A tryptophan on a helix of the CRISPR-associated protein Cas2 marks the site studied here, alongside a short strand and a lysine-bearing loop. An 88-residue minibinder is modelled against this surface. All structures and binding effects below are computed estimates that await experimental confirmation.

Target sequence: MNVYLITYHLDHHQHDENDNLSRKIKSLGSWGHVMPSAWIVTTSMTSEEIKSSIETVIEANTLFFISKITPDHAGFLHKGALPWISECVNKDSESSDS

Starting binder: SNYNKFRMGPPQKDDDIEIKVEELDNGEYLVKITVNGKTVTVKFKDVEKGLEKLLKKLLKKLSEEELKKYKKPAEELIETAKRVLKKQ

Predicted complex (target, then binder):
């Protein structure tokens, strides 16, 4: 399992694209919606597979970015979000022996 | 709006299960869980007691068929909320 940040830019008039993208993101894995245009997802998919999936529901020129989250991250988010991200990343890297 | 709050949930296909967490100015939490279009909300300061109350209210609102499908995922989601709010 990998943990990804998915972020994008949609104008306020792109309501249908935003709804379709949100539904797609929620289907990829356990998810957190942490900023208006930023999501954290835990999935076995690669970033290229996520990219291909997202491209089925957005217009060709829509900007988006997908990056794997590591234990080295920081931010200021709403209450609970950073501990949740940390839990996702640590659970993904944990083994029974250590 | 919903985009300005922390929301999380398990993988979704056709069903909507998610939890929304908001910290109020007075240090209390306002937490809402939605399962299959049914919403339950609790306001609390004590994370453990408040989220147990949220679970209890949710389970009373669900039908027998909804309980079979959603009880375990909802319990897991509420348990996750307990952990992450205690770490803050």
């Amino acid at each position: 399992m990998n943990v990804y940040l998915i972020t994008y830019h949609l104008d306020h008039h792109q309501h249908d694209e935003n709804d379709n993208l949100s539904r797609k993101i929620k289907s990829l894995g356990s998810w957190g919606h942490v900023m208006p245009s930023a999501w954290i997802v835990t999935t076995s998919m690669t970033s290229e597979e996520i990219k291909s999936s997202i491209e089925t529901v957005i217009e060709a020129n829509t900007l988006f970015f997908i990056s794997k989250i590591t234990p080295d991250h920081a931010g200021f988010l709403h209450k609970g979000a950073l501990p949740w991200i940390s839990e996702c990343v640590n659970k993904d890297s944990e083994s029974s022996d250590s | 709006s919903n985009y300005n709050k922390f929301r999380m949930g398990p993988p979704q296909k056709d069903d909507d299960i998610e939890i929304k967490v908001e910290e109020l100015d007075n240090g209390e939490y306002l937490v809402k869980i939605t399962v299959n279009g049914k919403t339950v909300t609790v306001k609390f300061k004590d994370v453990e007691k408040g989220l147990e109350k949220l679970l209890k209210k949710l389970l009373k609102k669900l039908s027998e068929e909804e309980l079979k499908k959603y009880k375990k995922p909802a319990e897991e989601l509420i348990e996750t909320a307990k952990r992450v709010l205690k770490k803050q």

Each mutant is made from, and compared with, the parent sequence, meaning the best design so far. Residues belong to the binder unless marked as target or Cas2 residues.

## Mutant 1

Does p.Glu23Gln weaken the interaction with the target?

Prediction: No, the interaction is essentially unaffected, and the parent sequence stays. On the binder's second strand, glutamine still rests against target Lys79 but lacks the charge for glutamate's salt bridge. A new bridge from Lys87 to target Glu87 may compensate.

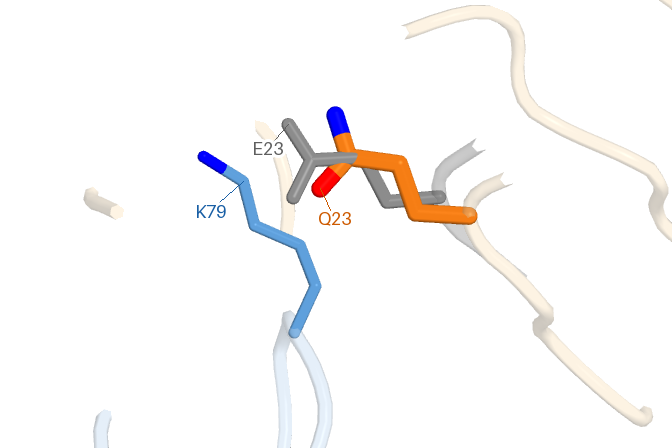
The p.Glu23Gln site beside target Lys79, with the old side chain gray, the new one orange and target residues blue. Here and below, any dashes link polar atoms that lie close in one sampled model; the text counts only contacts that most of the models share.

## Mutant 2

What consequence do p.Glu18Phe and p.Leu85Gln have for binding?

Prediction: Binding becomes much weaker, and both are discarded. In the parent, second-strand Glu18 pairs with target Lys26 and lies against target Trp31, while helical Leu85 meets target Lys79. The mutant cannot be placed reliably, so the lost charge and lost hydrophobic surface are only possible causes.

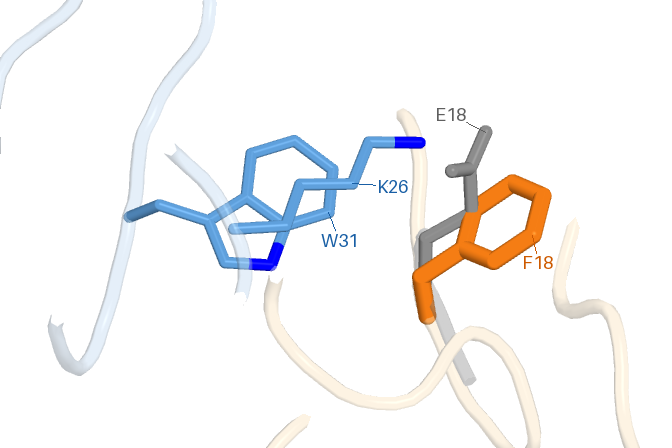
The p.Glu18Phe mutation laid onto the parent's pose, near target Lys26 and Trp31.

## Mutant 3

Is it true that p.Lys5Thr would leave binding unaffected?

Prediction: No, binding would rise, making this the parent sequence. Either side chain at this loop position only grazes target His33 and His78, and Glu23 loses its salt bridge to target Lys79. The contacts do not explain the gain.

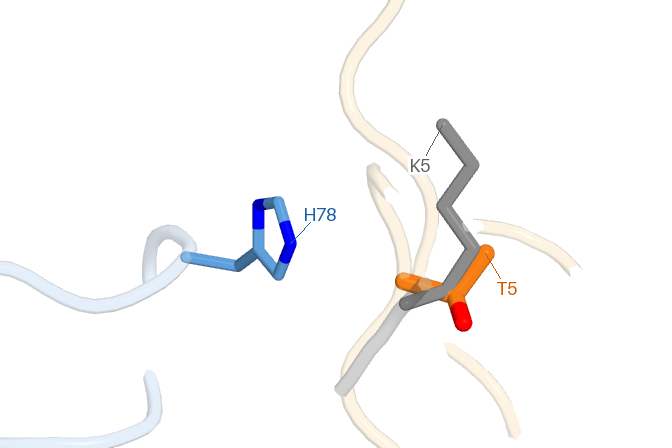
The p.Lys5Thr site near target His78.

## Mutant 4

With p.Arg7Ala, p.Glu18Asp and p.Arg83Pro, does the binder become less sticky toward the target?

Prediction: Yes, far less sticky, so the parent stands. There, first-strand Arg7 lies against target Trp31 and His33, while Glu18 and Arg83 form salt bridges with target Lys26 and Glu87, respectively. No dependable pose emerges for the mutant. Alanine offers less surface, aspartate has less reach and proline may distort the second helix; any could contribute.

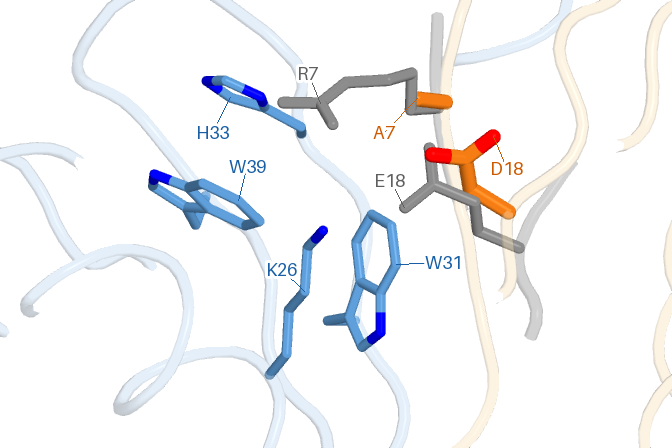
The p.Arg7Ala and p.Glu18Asp sites with target Lys26, Trp31, His33 and Trp39.

## Mutant 5

Do p.Pro11Lys and p.Asp15Asn weaken the interaction?

Prediction: No, the interaction tightens, and both loop mutations are carried forward. Pro11 touches target Gly29 and Ser30, whereas the longer, flexible lysine lies along target Ser27, Leu28 and Gly29. Thr5 also gains a backbone hydrogen bond to target His78. Position 15 has no lasting contact before or after, though an indirect contribution remains possible.

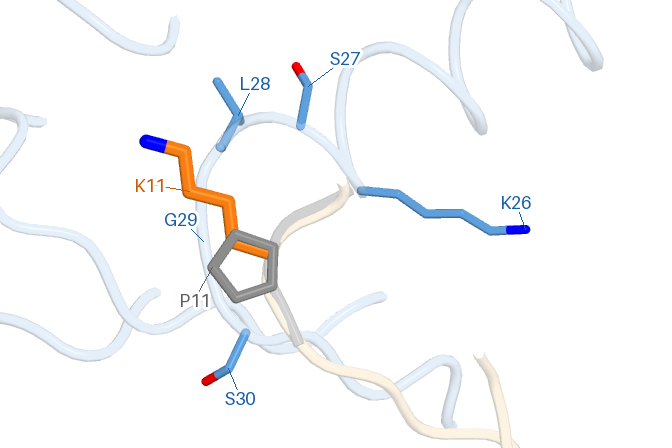
The p.Pro11Lys site along target Lys26 through Ser30.

## Mutant 6

What consequence does p.Gly9Asn have for binding?

Prediction: Binding becomes much weaker, so glycine stays. In the first strand, Gly9 hydrogen-bonds to target Trp31, backbone to backbone. The mutant has no trustworthy pose, but this lone change suggests that the strand pairing needs glycine's small size or its unusual backbone freedom.

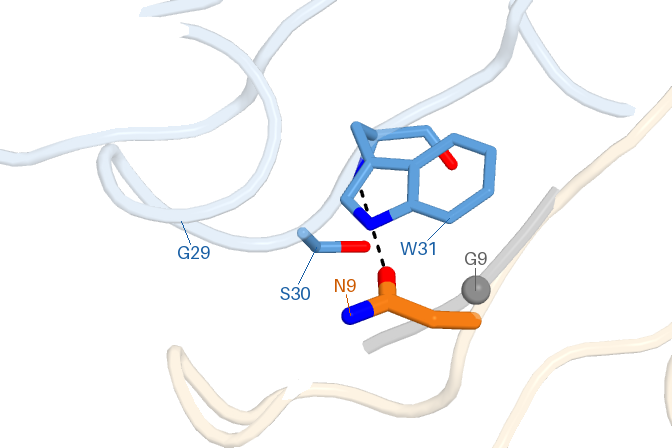
The p.Gly9Asn site beside target Gly29, Ser30 and Trp31.

## Mutant 7

Is it true that p.Phe6Met, p.Lys11Ala and p.Thr80Leu would leave binding unaffected?

Prediction: No, binding would drop sharply, and none is kept. In the parent, first-strand Phe6 nestles among target Val34, Gly80, Ala81 and Trp84, Lys11 follows target Ser27 through Gly29, and helical Thr80 skims target Trp84 and Glu87. Removing the ring from a hydrophobic hollow is a plausible cause, but the mutant's placement is uncertain and the mutations are not separated.

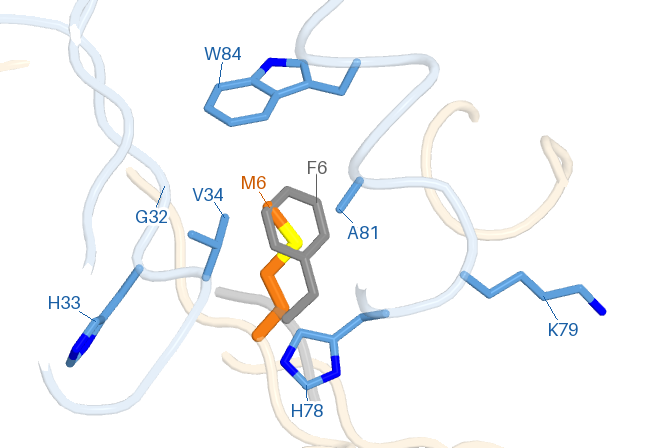
The p.Phe6Met site among target Val34, Ala81, Trp84 and their neighbours.

## Mutant 8

With p.Arg7Tyr and p.Tyr29Leu, does the binder become less sticky?

Prediction: Yes, less sticky, and the parent is retained. Tyr7 keeps the contact with target Trp31 and the backbone bond to target His33, but loses arginine's packing against that histidine. On the third strand, Leu29 meets target Lys79 as tyrosine does, while Val84 loses touch with target Gly80. Neither mutation can be blamed alone.

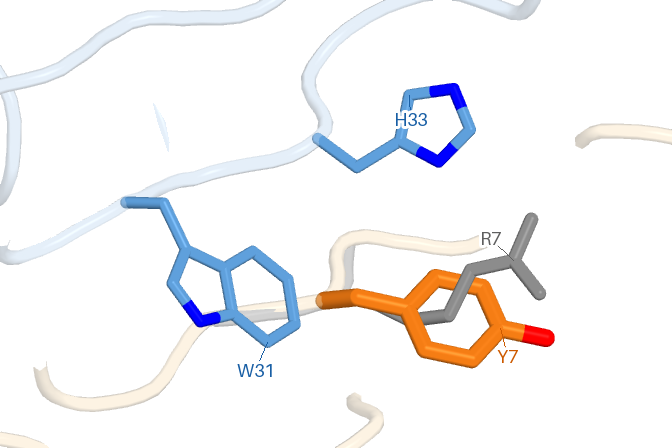
The p.Arg7Tyr site with target Trp31 and His33.

## Mutant 9

Do p.Arg7Thr, p.Met8Phe and p.Val84Ile weaken the interaction?

Prediction: No, it tightens, and all three enter the parent sequence. Phe8 on the first strand and Ile84 on the second helix retain their predecessors' contacts, both touching target Trp84, which they may enclose better. Phe6 additionally reaches target Gly32 and His33, although Thr5 loses its bond to target His78. Strand-favoring Thr7 preserves the backbone pairing but, like Tyr7, gives up packing against target His33, so that packing appears dispensable.

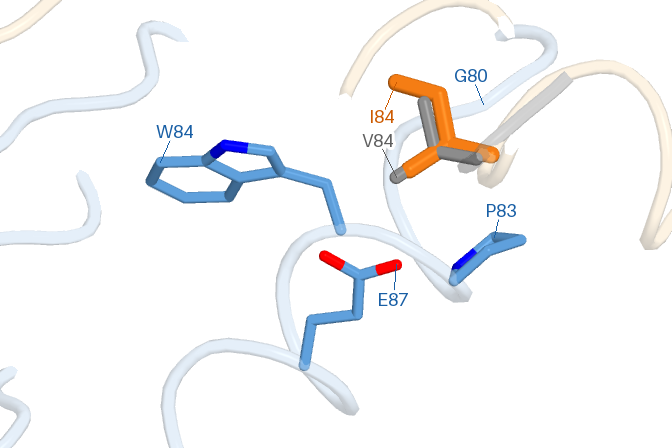
The p.Val84Ile site facing target Gly80, Pro83, Trp84 and Glu87.

## Mutant 10

What consequence do p.Tyr3Asp and p.Gln12Thr have for binding?

Prediction: Binding becomes stronger, and both loop mutations are kept. Asp3 preserves tyrosine's backbone hydrogen bond to target His78. Thr12 retains glutamine's packing and backbone bond with target Lys26 and adds a backbone bond to target Ser27, while Asn15 now hydrogen-bonds to target Lys26. The loop may sit better against the end of this Cas2 helix.

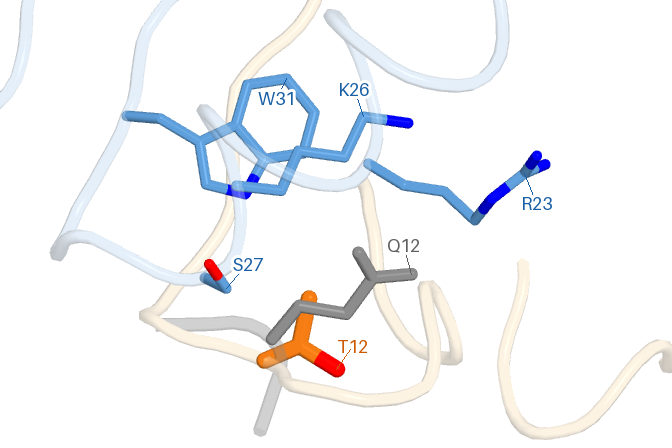
The p.Gln12Thr site near target Arg23, Lys26, Ser27 and Trp31.

## Mutant 11

Is it true that p.Thr5Asn and p.Phe8Leu would leave binding unaffected?

Prediction: No, binding would drop, so neither is adopted. Position 5 still only brushes target His78, and Leu8 still meets target Trp84. However, Phe6 loses its packing with target His33, as does Thr12 with target Lys26. Leucine may support the surrounding interface less well than a broad aromatic ring.

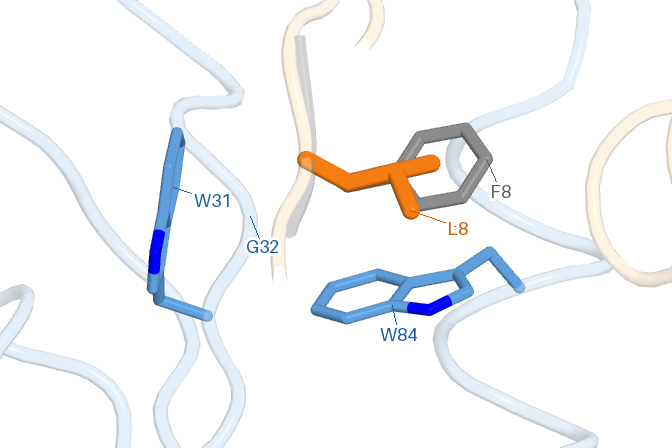
The p.Phe8Leu site with target Trp31, Gly32 and Trp84.

## Mutant 12

With p.Glu23Ile, p.Leu85Met and p.Gln88Tyr, does the binder become less sticky?

Prediction: Yes, far less sticky; the parent remains. Ile23 still touches target Lys79, but Met85 loses leucine's faint contact there, terminal residue 88 shifts to target Pro83, and Tyr29 also leaves the lysine. A lysine's hydrocarbon stem offers packing surface, and dismantling the cluster around it may explain the loss.

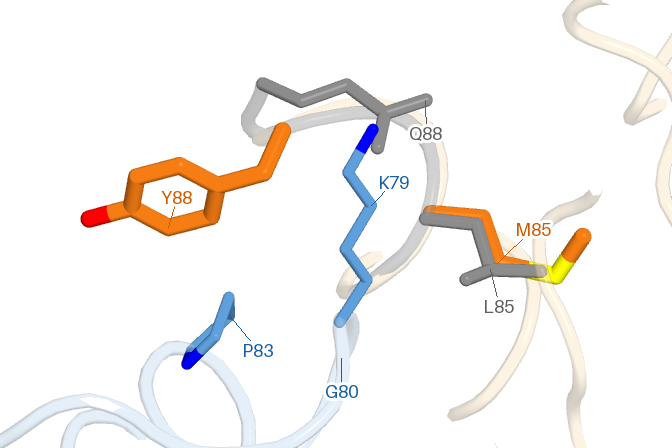
The p.Gln88Tyr and p.Leu85Met sites near target Lys79, Gly80 and Pro83.

## Mutant 13

Do p.Val21Ile, p.Tyr29Leu and p.Gln88Asn weaken the interaction?

Prediction: No, it tightens, giving a new parent sequence. Leu29 and Asn88 maintain contact with target Lys79, and second-strand Ile21, like valine, only grazes it. Leu85 now settles against that lysine, suggesting a snugger cluster, although Thr12 loses its packing with target Lys26. Leu29 also appears in mutant 8, so the accompanying changes seem to matter.

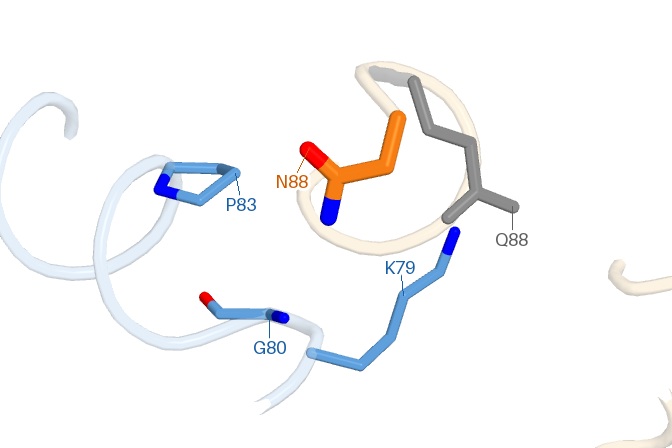
The p.Gln88Asn site beside target Lys79, Gly80 and Pro83.

## Mutant 14

What consequence do p.Phe8Ile, p.Val42Leu and p.Lys43Arg have for binding?

Prediction: Binding becomes weaker, and all are dropped. Ile8 keeps contact with target Trp84 and adds target Gly32, but Phe6 loses target Gly32 and His33, echoing mutant 11. Fourth-strand positions 42 and 43 make no stable target contact before or after, so any effect of theirs is probably indirect.

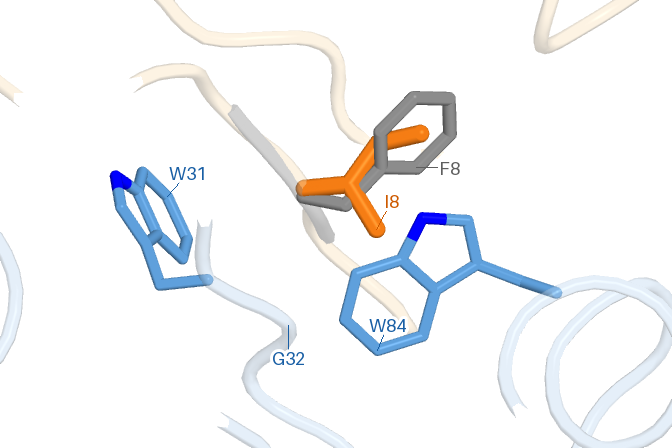
The p.Phe8Ile site with target Trp31, Gly32 and Trp84.

## Mutant 15

Is it true that p.Phe6Met, p.Glu18Gln and p.Arg83Asn would leave binding unaffected?

Prediction: No, binding would fall steeply, and the parent stays. Of phenylalanine's broad contacts, Met6 retains only target Ala81 and Trp84. Gln18 trades the salt bridge to target Lys26 for a hydrogen bond, and Asn83 scarcely reaches target Glu87. A new bridge from Lys87 to that glutamate and renewed Thr12 packing apparently cannot compensate.

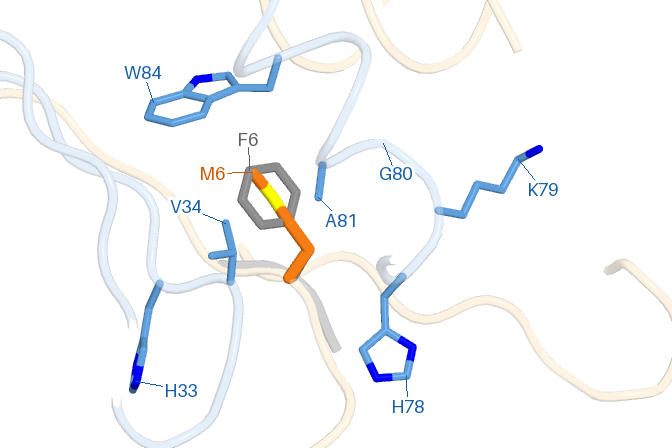
The p.Phe6Met site amid target His33, Val34, Gly80, Ala81 and Trp84.

## Mutant 16

With p.Thr7Val, p.Phe8Ile and p.Lys11Tyr, does the binder become less sticky?

Prediction: Yes, less sticky, so none is carried forward. Val7 and Tyr11 reproduce the parent's contacts. Ile8 again touches target Gly32 and Trp84 while Phe6 loses target Gly32 and His33, and Asp3 loses its bond to target His78. The repetition points toward position 8 without isolating it.

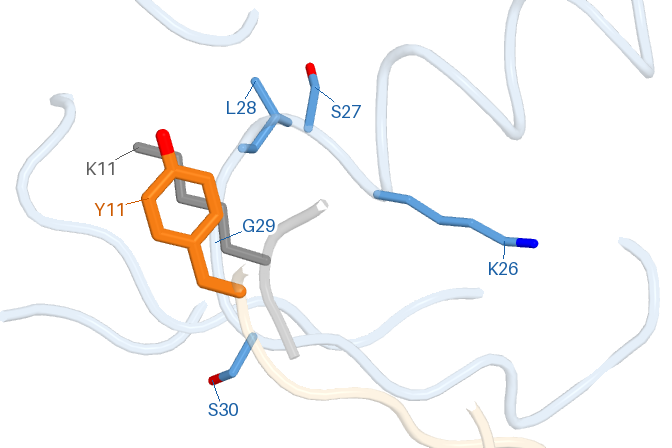
The p.Lys11Tyr site along target Lys26 through Ser30.

## Mutant 17

Do p.Thr5Asn, p.Thr80Tyr and p.Lys87Tyr weaken the interaction?

Prediction: Yes, they weaken it, leaving the parent unchanged. Position 5 remains peripheral. On the second helix, Tyr80 presses against target Trp84 and Glu87, which threonine only skims, and hydrogen-bonds to the tryptophan. However, Tyr87 loses lysine's contact with target Pro83, Asn15 releases target Lys26, and Thr12 gains contact with that lysine but forfeits its bond to target Ser27. These losses may outweigh the gains.

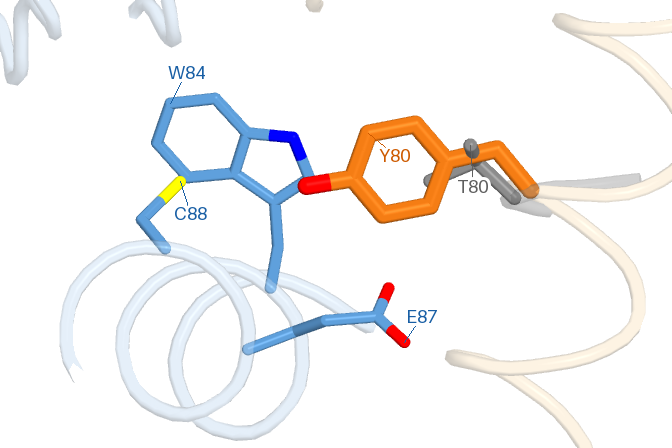
The p.Thr80Tyr site facing target Trp84, Glu87 and Cys88.

## What Cas2 wants from a binder

Mutant 13 is the best design overall, with a confidently modelled interface and much stronger predicted binding than the start. It carries p.Tyr3Asp, p.Lys5Thr, p.Arg7Thr, p.Met8Phe, p.Pro11Lys, p.Gln12Thr, p.Asp15Asn, p.Val21Ile, p.Tyr29Leu, p.Val84Ile and p.Gln88Asn.

Final binder: SNDNTFTFGPKTKDNDIEIKIEELDNGELLVKITVNGKTVTVKFKDVEKGLEKLLKKLLKKLSEEELKKYKKPAEELIETAKRILKKN

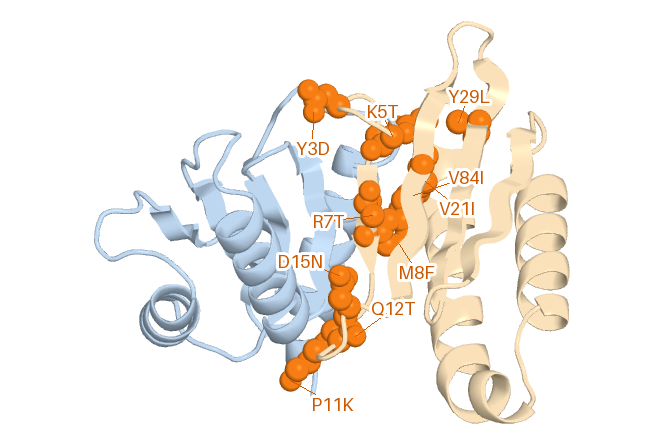
The final complex, with the target pale blue, the binder pale orange and side chains that differ from the start as orange spheres.

The predictions favor a strand that pairs with the backbone of target Trp31 and His33 through Gly9 and Thr7, with aromatic Phe6 and Phe8 and aliphatic Ile84 gathered around target Trp84. They also favor complementary charges, with Glu18 facing target Lys26 and Arg83 facing target Glu87. Small polar Thr12 and Asn15 suit the helix end at target Lys26, while Leu29, Leu85 and Asn88 surround target Lys79, where packing seems to matter more than a salt bridge.

The predictions disfavor asparagine in place of Gly9, the only large loss traced to a single mutation. On the less direct evidence of combined mutations, they also argue against removing the ring at position 6 or 8, replacing Glu18 or Arg83, or loosening the cluster around target Lys79.